Interviewer: A glutamine on a helix of a bacterial beta-xylanase lies at the center of this site, facing a nanobody.

The target is: MNEAINEDGTLRASIWQQKLGNDYIARAFQYAHEADPDALLFYNDYGNEYSAVKREAILALVNGLKSRGIPINGIGLQMHTRYNQSDANLAIAINSAAQTGLKVHIAELDIAVNPDNNQSLTFTSSLAQQQAEKYKFIVKTYNAIPKAQQFGITTWNLTDGDTWITGEYSRPDWPLPFDSNYKRKAAYQGILEGLK

The starting binder is: QVQLVETGGGLVQAGGSLRLSCATSGFTVSTANGGWYRQAPGKERELVASIFVGGTKVYADSVKGRFTISRDNAKNTISLEMNSLKPDDTAVYYCNIIDVSDTGFSNWGQGTQVTVSS

In silico complex, binder last:
């Protein structure tokens, strides 16, 4: 299940909600489990690290499903985030997910360095170091949650040349661990250090 | 970061009871999510129980029905009542507390040892 919660913490309007009622998420998990009892079923969303209202609504949703015996195995944090996101807020997002007892997936990780859409920005060594430290912090924080709950960390592609951000927002950005020439950025070393 | 103190561990016979307490002075537990974790020798840390703002409680299957997590706003604590203890419950118990309305969170403390003898 992906992105069912609005920014204000309310249930997103959809054909699914209109046809199946407000309990459609629970029914989707039940049907998926009936179709494949061995599948690991996740709720995936964005905003856990920058919206307390949305984070708490997501936690209430997944905890409510779990308490009702609905087949849910994990929570996905997309973590499309930025180099200057608060370390405390990132730790809150990751540790709050771990407190559910579900598997935790950092599912779509990238770390923007140009969130303000400066068309003249270049990828400086200062931005590279700040990005590397943010990658390190996220990975280190994730690595400290219970091992049995660590489903994995997935970056949202590999290289800056393949990022969705430049197409979606029409801006220069360098959010990924490899540059457009497939060379390691400081971010790659930050990930490696966070794993230690 | 906020400091916290885990207390209430000790040695107890199988079938006995203990009450763990997690206290903080950095923020109020009424606006916090709290969790108890444990790590036995040679095993990975695991979630034991959580309590969320709004009162939702989560338990590991291995402790459900035996352990109760609770919040005491007056004492500013999150507690784990452990009944019908088994030797397999022997571990160091850790808590963490996360303020959902603020950027405050606690690091892992030293924990409190629980030892259940047969």
């Amino acid at each position: 299940m992906n992105e069912a919660i609005n920014e204000d913490g309310t249930l997103r309007a959809s054909i699914w909600q209109q046809k199946l009622g407000n309990d459609y998420i629970a029914r989707a998990f039940q049907y998926a489990h009936e179709a494949d009892p061995d599948a690991l079923l996740f709720y995936n969303d964005y905003g856990n690290e920058y919206s307390a209202v949305k984070r708490e609504a997501i936690l209430a949703l997944v905890n409510g499903l779990k308490s009702r015996g609905i087949p849910i195995n994990g929570i996905g944090l997309q973590m499309h985030t930025r180099y200057n996101q608060s370390d405390a807020n990132l730790a809150i997002a990751i540790n709050s997910a771990a407190q559910t007892g579900l598997k935790v997936h950092i599912a779509e990780l990238d770390i923007a360095v140009n969130p303000d859409n400066n068309q003249s920005l270049t990828f400086t060594s200062s931005l590279a170091q700040q990005q590397a430290e943010k990658y390190k912090f996220i990975v280190k924080t994730y690595n400290a949650i219970p091992k049995a709950q660590q489903f994995g960390i997935t970056t949202w592609n590999l290289t800056d040349g393949d990022t969705w951000i430049t197409g979606e927002y029409s801006r220069p950005d360098w959010p990924l661990p490899f540059d457009s020439n497939y060379k390691r950025k400081a971010a790659y070393q930050g990930i490696l250090e966070g794993l230690k | 970061q906020v400091q916290l103190v885990e207390t209430g561990g000790g040695l107890v016979q199988a079938g006995g009871s203990l009450r763990l307490s997690c206290a903080t002075s950095g923020f109020t537990v009424s606006t916090a999510n709290g969790g108890w974790y444990r790590q036995a020798p040679g095993k990975e840390r695991e979630l034991v129980a959580s309590i969320f703002v709004g009162g939702t409680k989560v338990y590991a299957d291995s402790v459900k029905g035996r352990f109760t997590i609770s919040r005491d706003n007056a004492k500013n604590t999150i507690s784990l009542e452990m009944n019908s203890l088994k030797p397999d419950d022997t571990a160091v118990y850790y808590c963490n507390i996360i303020d959902v309305s603020d950027t405050g969170f606690s690091n892992w403390g030293q924990g409190t040892q629980v030892t259940v003898s047969s």

How do they meet?

Designer: That glutamine is the target's Gln99, touched by the binder's Leu47, Ser50, Phe52, Asn96 and Ile98. Numbering is sequential along each chain, not by an antibody scheme. All structures here are computed, as is every verdict on whether binding gains, loses or holds steady.

Interviewer: The first trial pairs p.Phe52Ser in CDR2 with p.Asn96Ala in CDR3. What happens?

Designer: Predicted affinity falls steeply. The binder's Phe52 rests on the target's Leu59, Asn63, Gln99 and Thr100, while its Asn96 hydrogen-bonds to Gln99. With both shortened, the model cannot place the binder reliably, and either loss could be responsible.

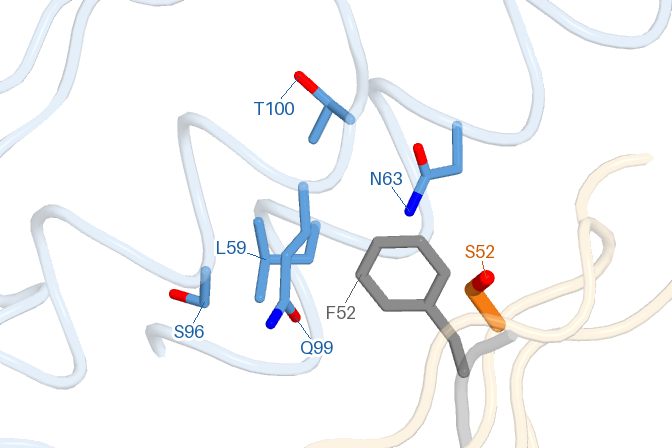
Position 52 in p.Phe52Ser, with the old side chain gray, the new one orange, and target Leu59, Asn63, Gln99 and Thr100 blue. Only one of the repeated predictions is pictured each time, with dashes for its possible hydrogen bonds; only those that persist from model to model count as bonds in the text.

Interviewer: And p.Phe52Ser alone?

Designer: It too is predicted to bind far worse, with no dependable pose. Serine cannot cover the surface the ring does, and the starting design apparently relies on that cover.

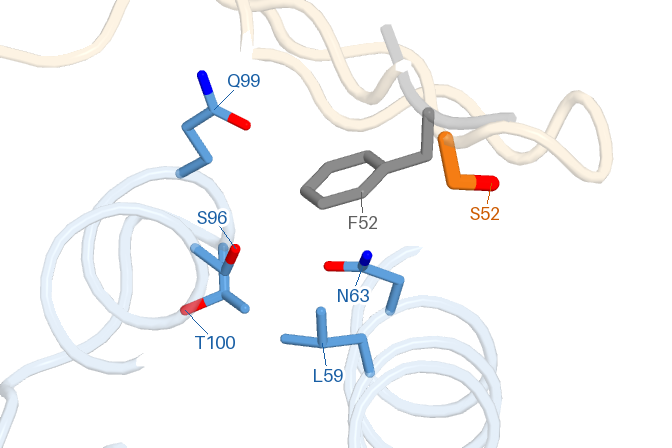
The single substitution p.Phe52Ser beside target Leu59, Asn63, Gln99 and Thr100.

Interviewer: What about p.Ile98Thr in CDR3?

Designer: The predicted effect is strongly negative. The binder's Ile98 lies against the target's Ile92, Asn95, Ser96 and Gln99. Threonine keeps the branch but is smaller and more polar, probably a poor trade here, and no clear pose emerges. The starting sequence remains the working design.

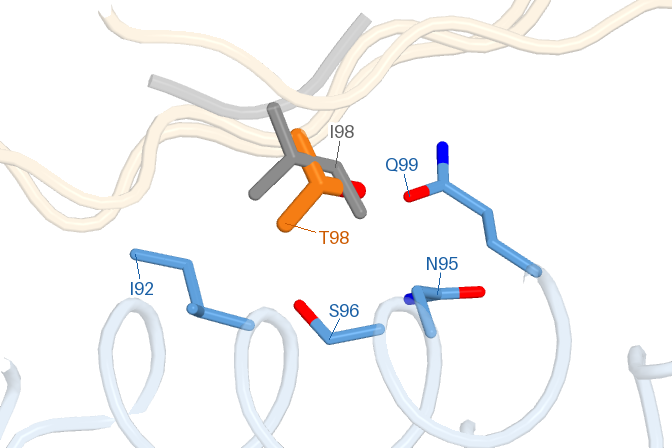
The p.Ile98Thr variant overlaid on the earlier pose, near target Ile92, Asn95, Ser96 and Gln99.

Interviewer: How does p.Phe105Thr, further along CDR3, fare?

Designer: Predicted binding is stronger, and this becomes the working design. The ring sat on the target's Ala88 and Ala91, whereas threonine only grazes its Asn95. The pose shifts: the binder's Asn33 gains hydrogen bonds to the target's Ser96 and Gln99, while binder Glu44, Leu47 and Ser50 lose some packing. Removing the ring may let the nanobody settle into a better fit.

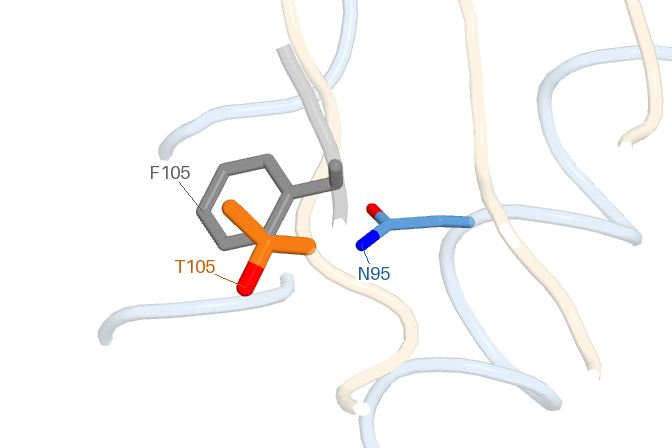
The p.Phe105Thr site by target Asn95, with the old binder overlaid on the new pose.

Interviewer: What does p.Ser50Leu do in CDR2?

Designer: This variant is expected to be a much weaker binder. Ser50 hydrogen-bonds to the backbone of the target's Gln99. Leucine is bulkier and has no hydroxyl for that bond, which may be why its pose is uncertain.

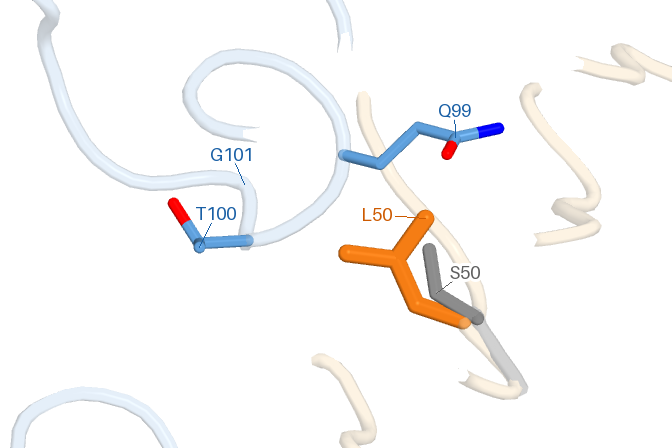
The p.Ser50Leu variant overlaid on the earlier pose, near target Gln99, Thr100 and Gly101.

Interviewer: And p.Gly104Asp in CDR3?

Designer: Predicted affinity falls. The backbone of Gly104 hydrogen-bonds to the target's Asn95, but aspartate finds no lasting partner. The pose moves, and the binder's Asn33 trades the target's Ser96 and Gln99 for Glu56, while binder Glu44 and Leu47 regain packing. The loop may need glycine's flexibility or small size to approach Asn95.

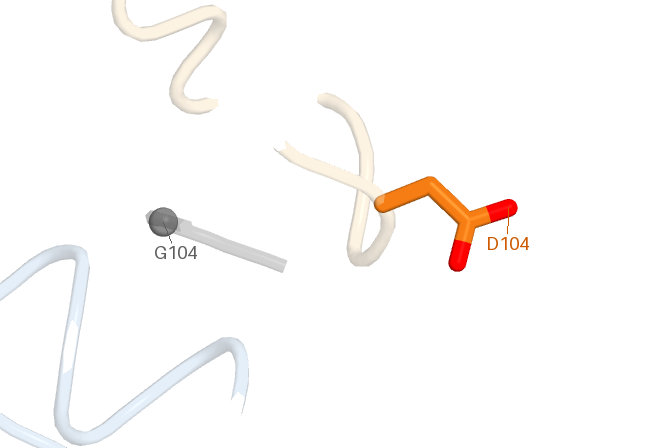
The p.Gly104Asp site, with the old binder overlaid on the new pose and no target residue near enough to draw.

Interviewer: Suppose p.Gly34Asn in CDR1 comes with p.Ser50Thr?

Designer: The pair is predicted to bind much worse. Locally little changes: residue 34 still brushes the target's Gln99, and Thr50 keeps the bond to its backbone while adding some packing. Further off, the binder's Tyr37 loses its bond to the target's Ala98 backbone, and its Trp108 leaves the target's Pro146. Added bulk near Gln99 may lever the framework away, though neither substitution can be singled out.

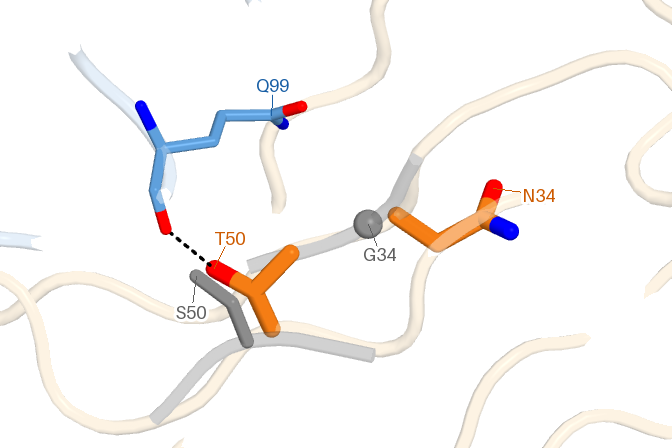
The substitutions p.Gly34Asn and p.Ser50Thr around target Gln99.

Interviewer: How about p.Val58Gly in CDR2 with p.Val100Ile in CDR3?

Designer: Predicted affinity rises, so both enter the working design. Val58 leaned on the target's Asn63 and Lys66, while glycine hardly reaches Asn63. The binder's Ile100 meets the target's Ile92, as valine did, and its Leu47 gains contact with the target's Thr100. Meanwhile binder Asn33 lets go of Gln99, and Phe52 of Asn63. These contacts do not readily explain the gain or show which substitution earns it.

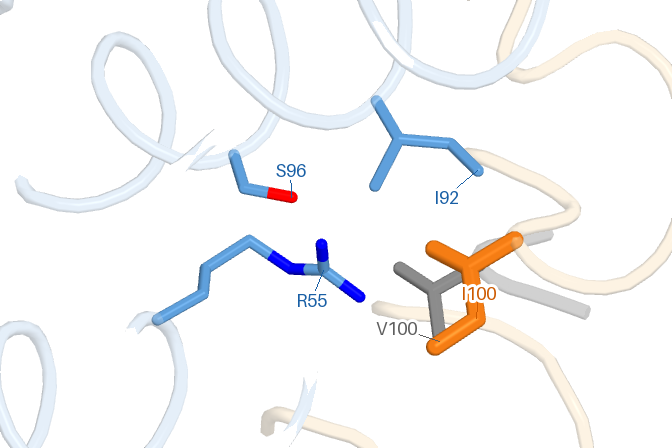
The p.Val100Ile site with target Arg55, Ile92 and Ser96.

Interviewer: What comes of p.Gly35Phe in CDR1 with p.Ile100Ala?

Designer: Predicted binding is far weaker, and the model finds no convincing pose. Gly35 sits at the fringe of the target's Gln99, where a ring may not fit, and alanine probably falls short of the target's Ile92. Either could do the damage.

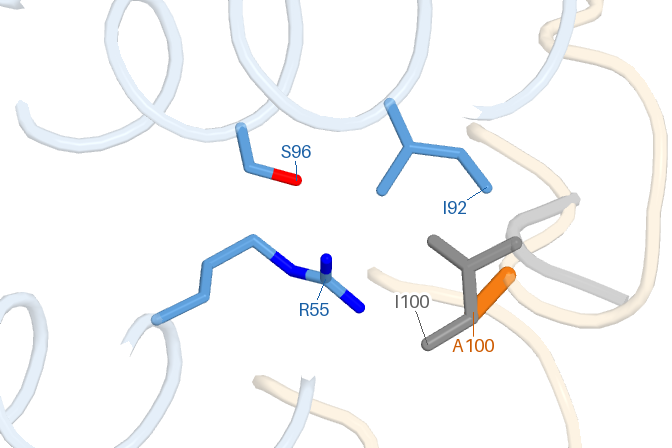
The p.Ile100Ala site overlaid on the earlier pose, near target Arg55, Ile92 and Ser96.

Interviewer: And p.Gly58Lys?

Designer: The predicted effect is large and negative. Glycine skims the target's Asn63, but lysine makes no consistent contact and the binder adopts a different pose. A long, positive side chain might be unwelcome near the target's Lys66, which valine touched earlier.

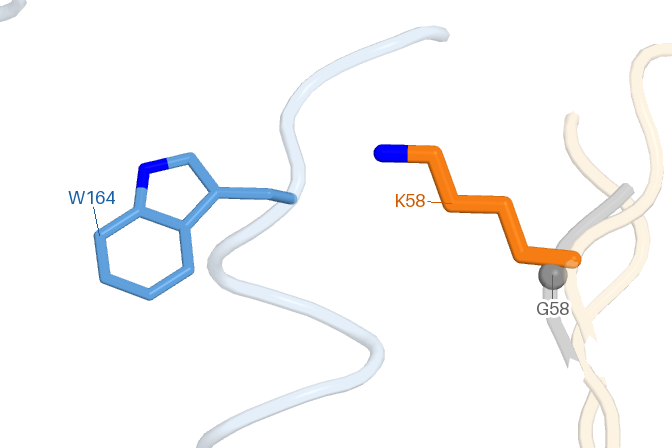
The p.Gly58Lys site near target Trp164, with the old binder overlaid on the new pose.

Interviewer: What does p.Ile98Leu give?

Designer: It is expected to be a weaker binder. Leucine keeps isoleucine's contacts with the target's Asn95 and Gln99 and adds Ser96. However, the binder's Asn33 switches from the target's Ser96 to Gln99, and the binder's Asn96 loses its backbone bond to Gln99. Shape seems to matter here as well as hydrophobicity, since moving a branch rearranges the neighboring bonds.

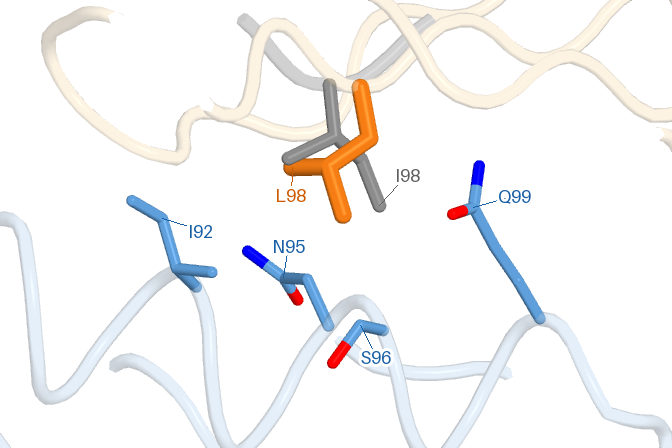
The substitution p.Ile98Leu among target Ile92, Asn95, Ser96 and Gln99.

Interviewer: How does p.Asn33Tyr in CDR1 fare with p.Ile100Val?

Designer: Predicted affinity drops. Tyrosine gives up asparagine's bond to the target's Ser96, instead bonding to its Arg55 and Glu56 and lying against Glu56, Leu59 and Ser96. Valine still meets the target's Ile92. The binder's Gly34 backbone also gains a bond to Gln99, and Phe52 regains Asn63. The richer contacts leave the decline unexplained.

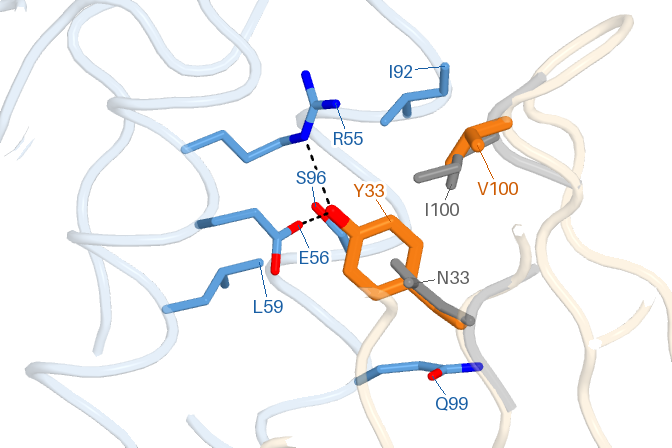
The substitutions p.Asn33Tyr and p.Ile100Val with target Arg55, Glu56, Leu59, Ile92, Ser96 and Gln99.

Interviewer: And p.Asn33Phe with p.Ile100Thr?

Designer: That combination is predicted to bind far worse. Phenylalanine touches the target's Leu59 and Ser96, but its ring cannot replace asparagine's hydrogen bond. Threonine still reaches the target's Ile92, though with a more polar surface. Both could plausibly contribute.

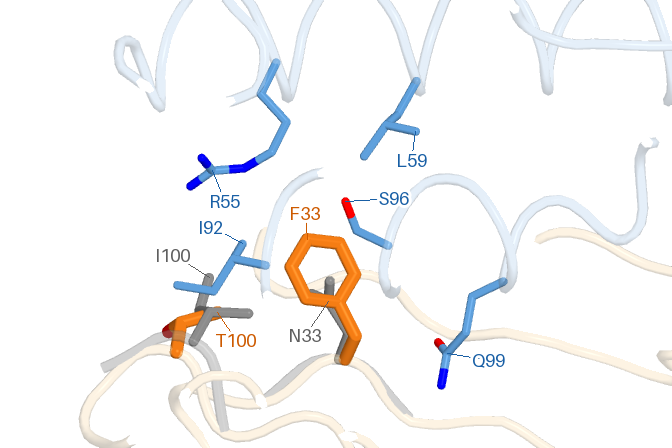
The substitutions p.Asn33Phe and p.Ile100Thr with target Arg55, Leu59, Ile92, Ser96 and Gln99.

Interviewer: What about p.Phe52Ser with p.Ile100Val?

Designer: The predicted effect is positive, and the working design takes both. Ser52 gives up the ring's contacts with the target's Leu59, Gln99 and Thr100 and hydrogen-bonds to its Glu56. The binder's Thr56 and Gly54 backbone bond to that glutamate too, and its Lys64 reaches the target's Ser67 backbone. Valine stays on the target's Ile92.

Hydroxyls and backbone amides suit a carboxylate, so this cluster is a plausible source of the gain, although the substitutions are not tested separately here. The same serine sharply lowers predicted binding in the starting design, so its value seems to depend on the surrounding sequence and pose.

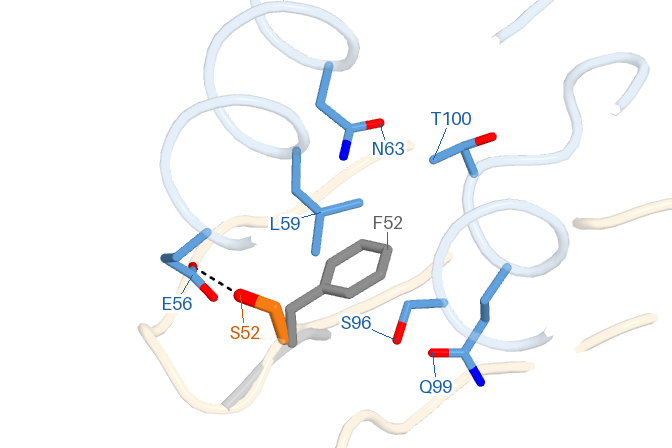
The p.Phe52Ser site with target Glu56, Leu59, Asn63, Gln99 and Thr100.

Interviewer: What follows from p.Ser50Thr with p.Thr56Gly, both in CDR2?

Designer: Predicted binding is much weaker. The binder's Thr56 bonds to the target's Glu56 and rests on its Ala60 and Asn63, and glycine keeps none of this. The binder's Gly54 also loses Glu56, though Lys64 gains packing on the target's Ser67. Thr50 bonds to Gln99, but no longer to its backbone. The thinned cluster around Glu56 is a likely cause, yet Thr50 may share the blame.

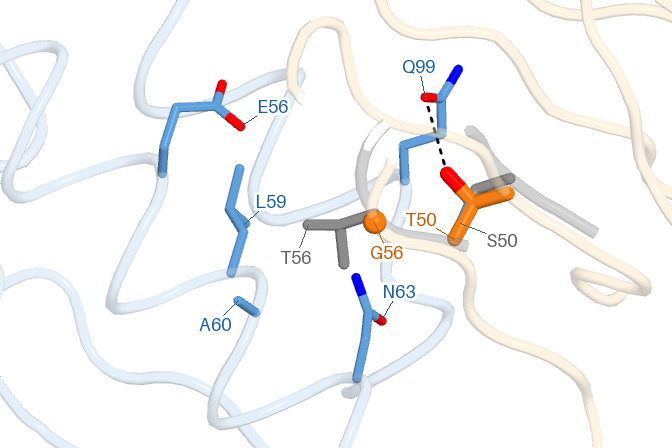
The substitutions p.Ser50Thr and p.Thr56Gly with target Glu56, Leu59, Ala60, Asn63 and Gln99.

Interviewer: And p.Ile98Arg with p.Thr105Ser?

Designer: Predicted affinity falls sharply, with no trustworthy pose. Arginine puts a long, charged chain where isoleucine fits against the target's Asn95 and Gln99. That looks more disruptive than trimming Thr105, which has only a glancing contact with Asn95, but the trial cannot separate them.

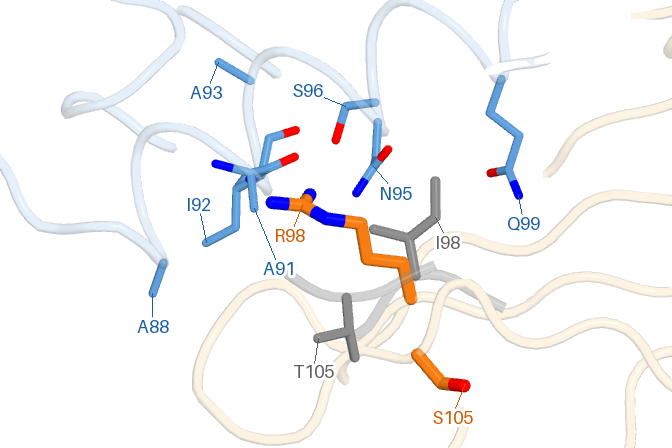
The p.Ile98Arg and p.Thr105Ser variant overlaid on the earlier pose, near target Ala91, Ile92, Asn95 and Gln99.

Interviewer: What does p.Gly104Met do?

Designer: It is expected to be a far weaker binder, and its placement is unresolved. Glycine's backbone bond to the target's Asn95 is again at stake. Since both an acidic and a hydrophobic replacement lower predicted binding, having a sizeable side chain here may itself be the problem.

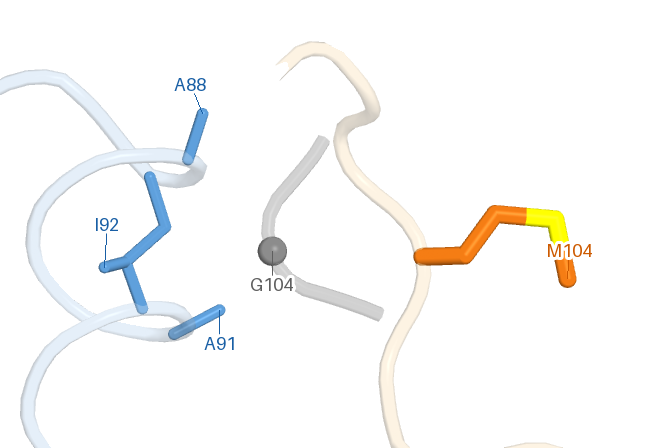
The p.Gly104Met variant overlaid on the earlier pose, near target Ala88, Ala91 and Ile92.

Interviewer: How about p.Ser50Asn with p.Val100Pro?

Designer: The predicted effect is heavily negative, and no pose is well supported. Asparagine may be too large to reproduce serine's bond to the target's Gln99 backbone, while proline could bend CDR3 away from the target's Ile92. Their shares are unknown.

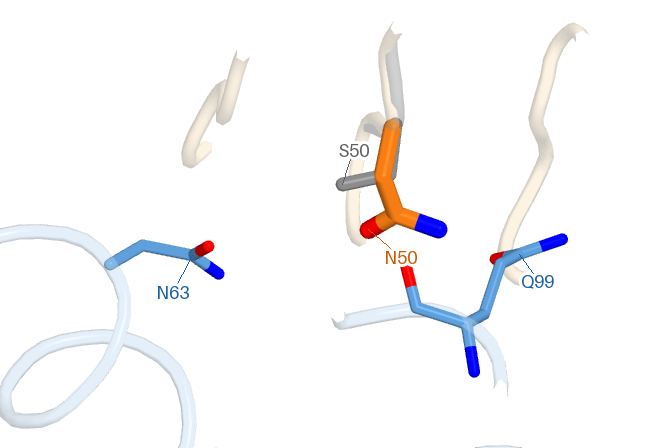
The p.Ser50Asn site overlaid on the earlier pose, near target Asn63 and Gln99.

Interviewer: Which design comes out best overall?

Designer: The one carrying p.Phe52Ser, p.Val58Gly and p.Phe105Thr, with position 100 back at valine. It is predicted to bind far better than the start, and its interface is modelled with confidence.

Its sequence is: QVQLVETGGGLVQAGGSLRLSCATSGFTVSTANGGWYRQAPGKERELVASISVGGTKGYADSVKGRFTISRDNAKNTISLEMNSLKPDDTAVYYCNIIDVSDTGTSNWGQGTQVTVSS

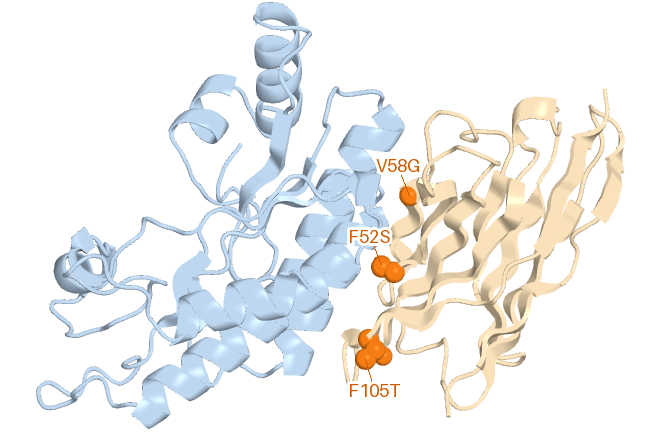
The whole final complex, with the target pale blue, the binder pale orange and side chains that differ from the start as orange spheres.

Interviewer: So what does this target want from a binder?

Designer: The predictions favor compact polar groups around the target's Gln99 and Glu56. The binder's Ser50 and Asn96 bond to Gln99, while its Ser52, Gly54 and Thr56 gather around Glu56, and its Asn33 bonds to the target's Ser96. Branched hydrophobic side chains suit the stretch between target Ile92 and Gln99: isoleucine at binder position 98, and valine or isoleucine at 100. Glycine at 104 offers its backbone to the target's Asn95, and the framework's Tyr37, Leu47 and Trp108 cover the target around Gly101 and Pro146.

The predictions also favor threonine over phenylalanine at binder position 105, and serine at 52 only in the later setting where it reaches Glu56. They argue against enlarging Ser50 or Gly104, replacing Ile98 or putting lysine at 58. Less firmly, because those substitutions come in pairs, they discourage rings at 33 and added bulk at 34 or 35.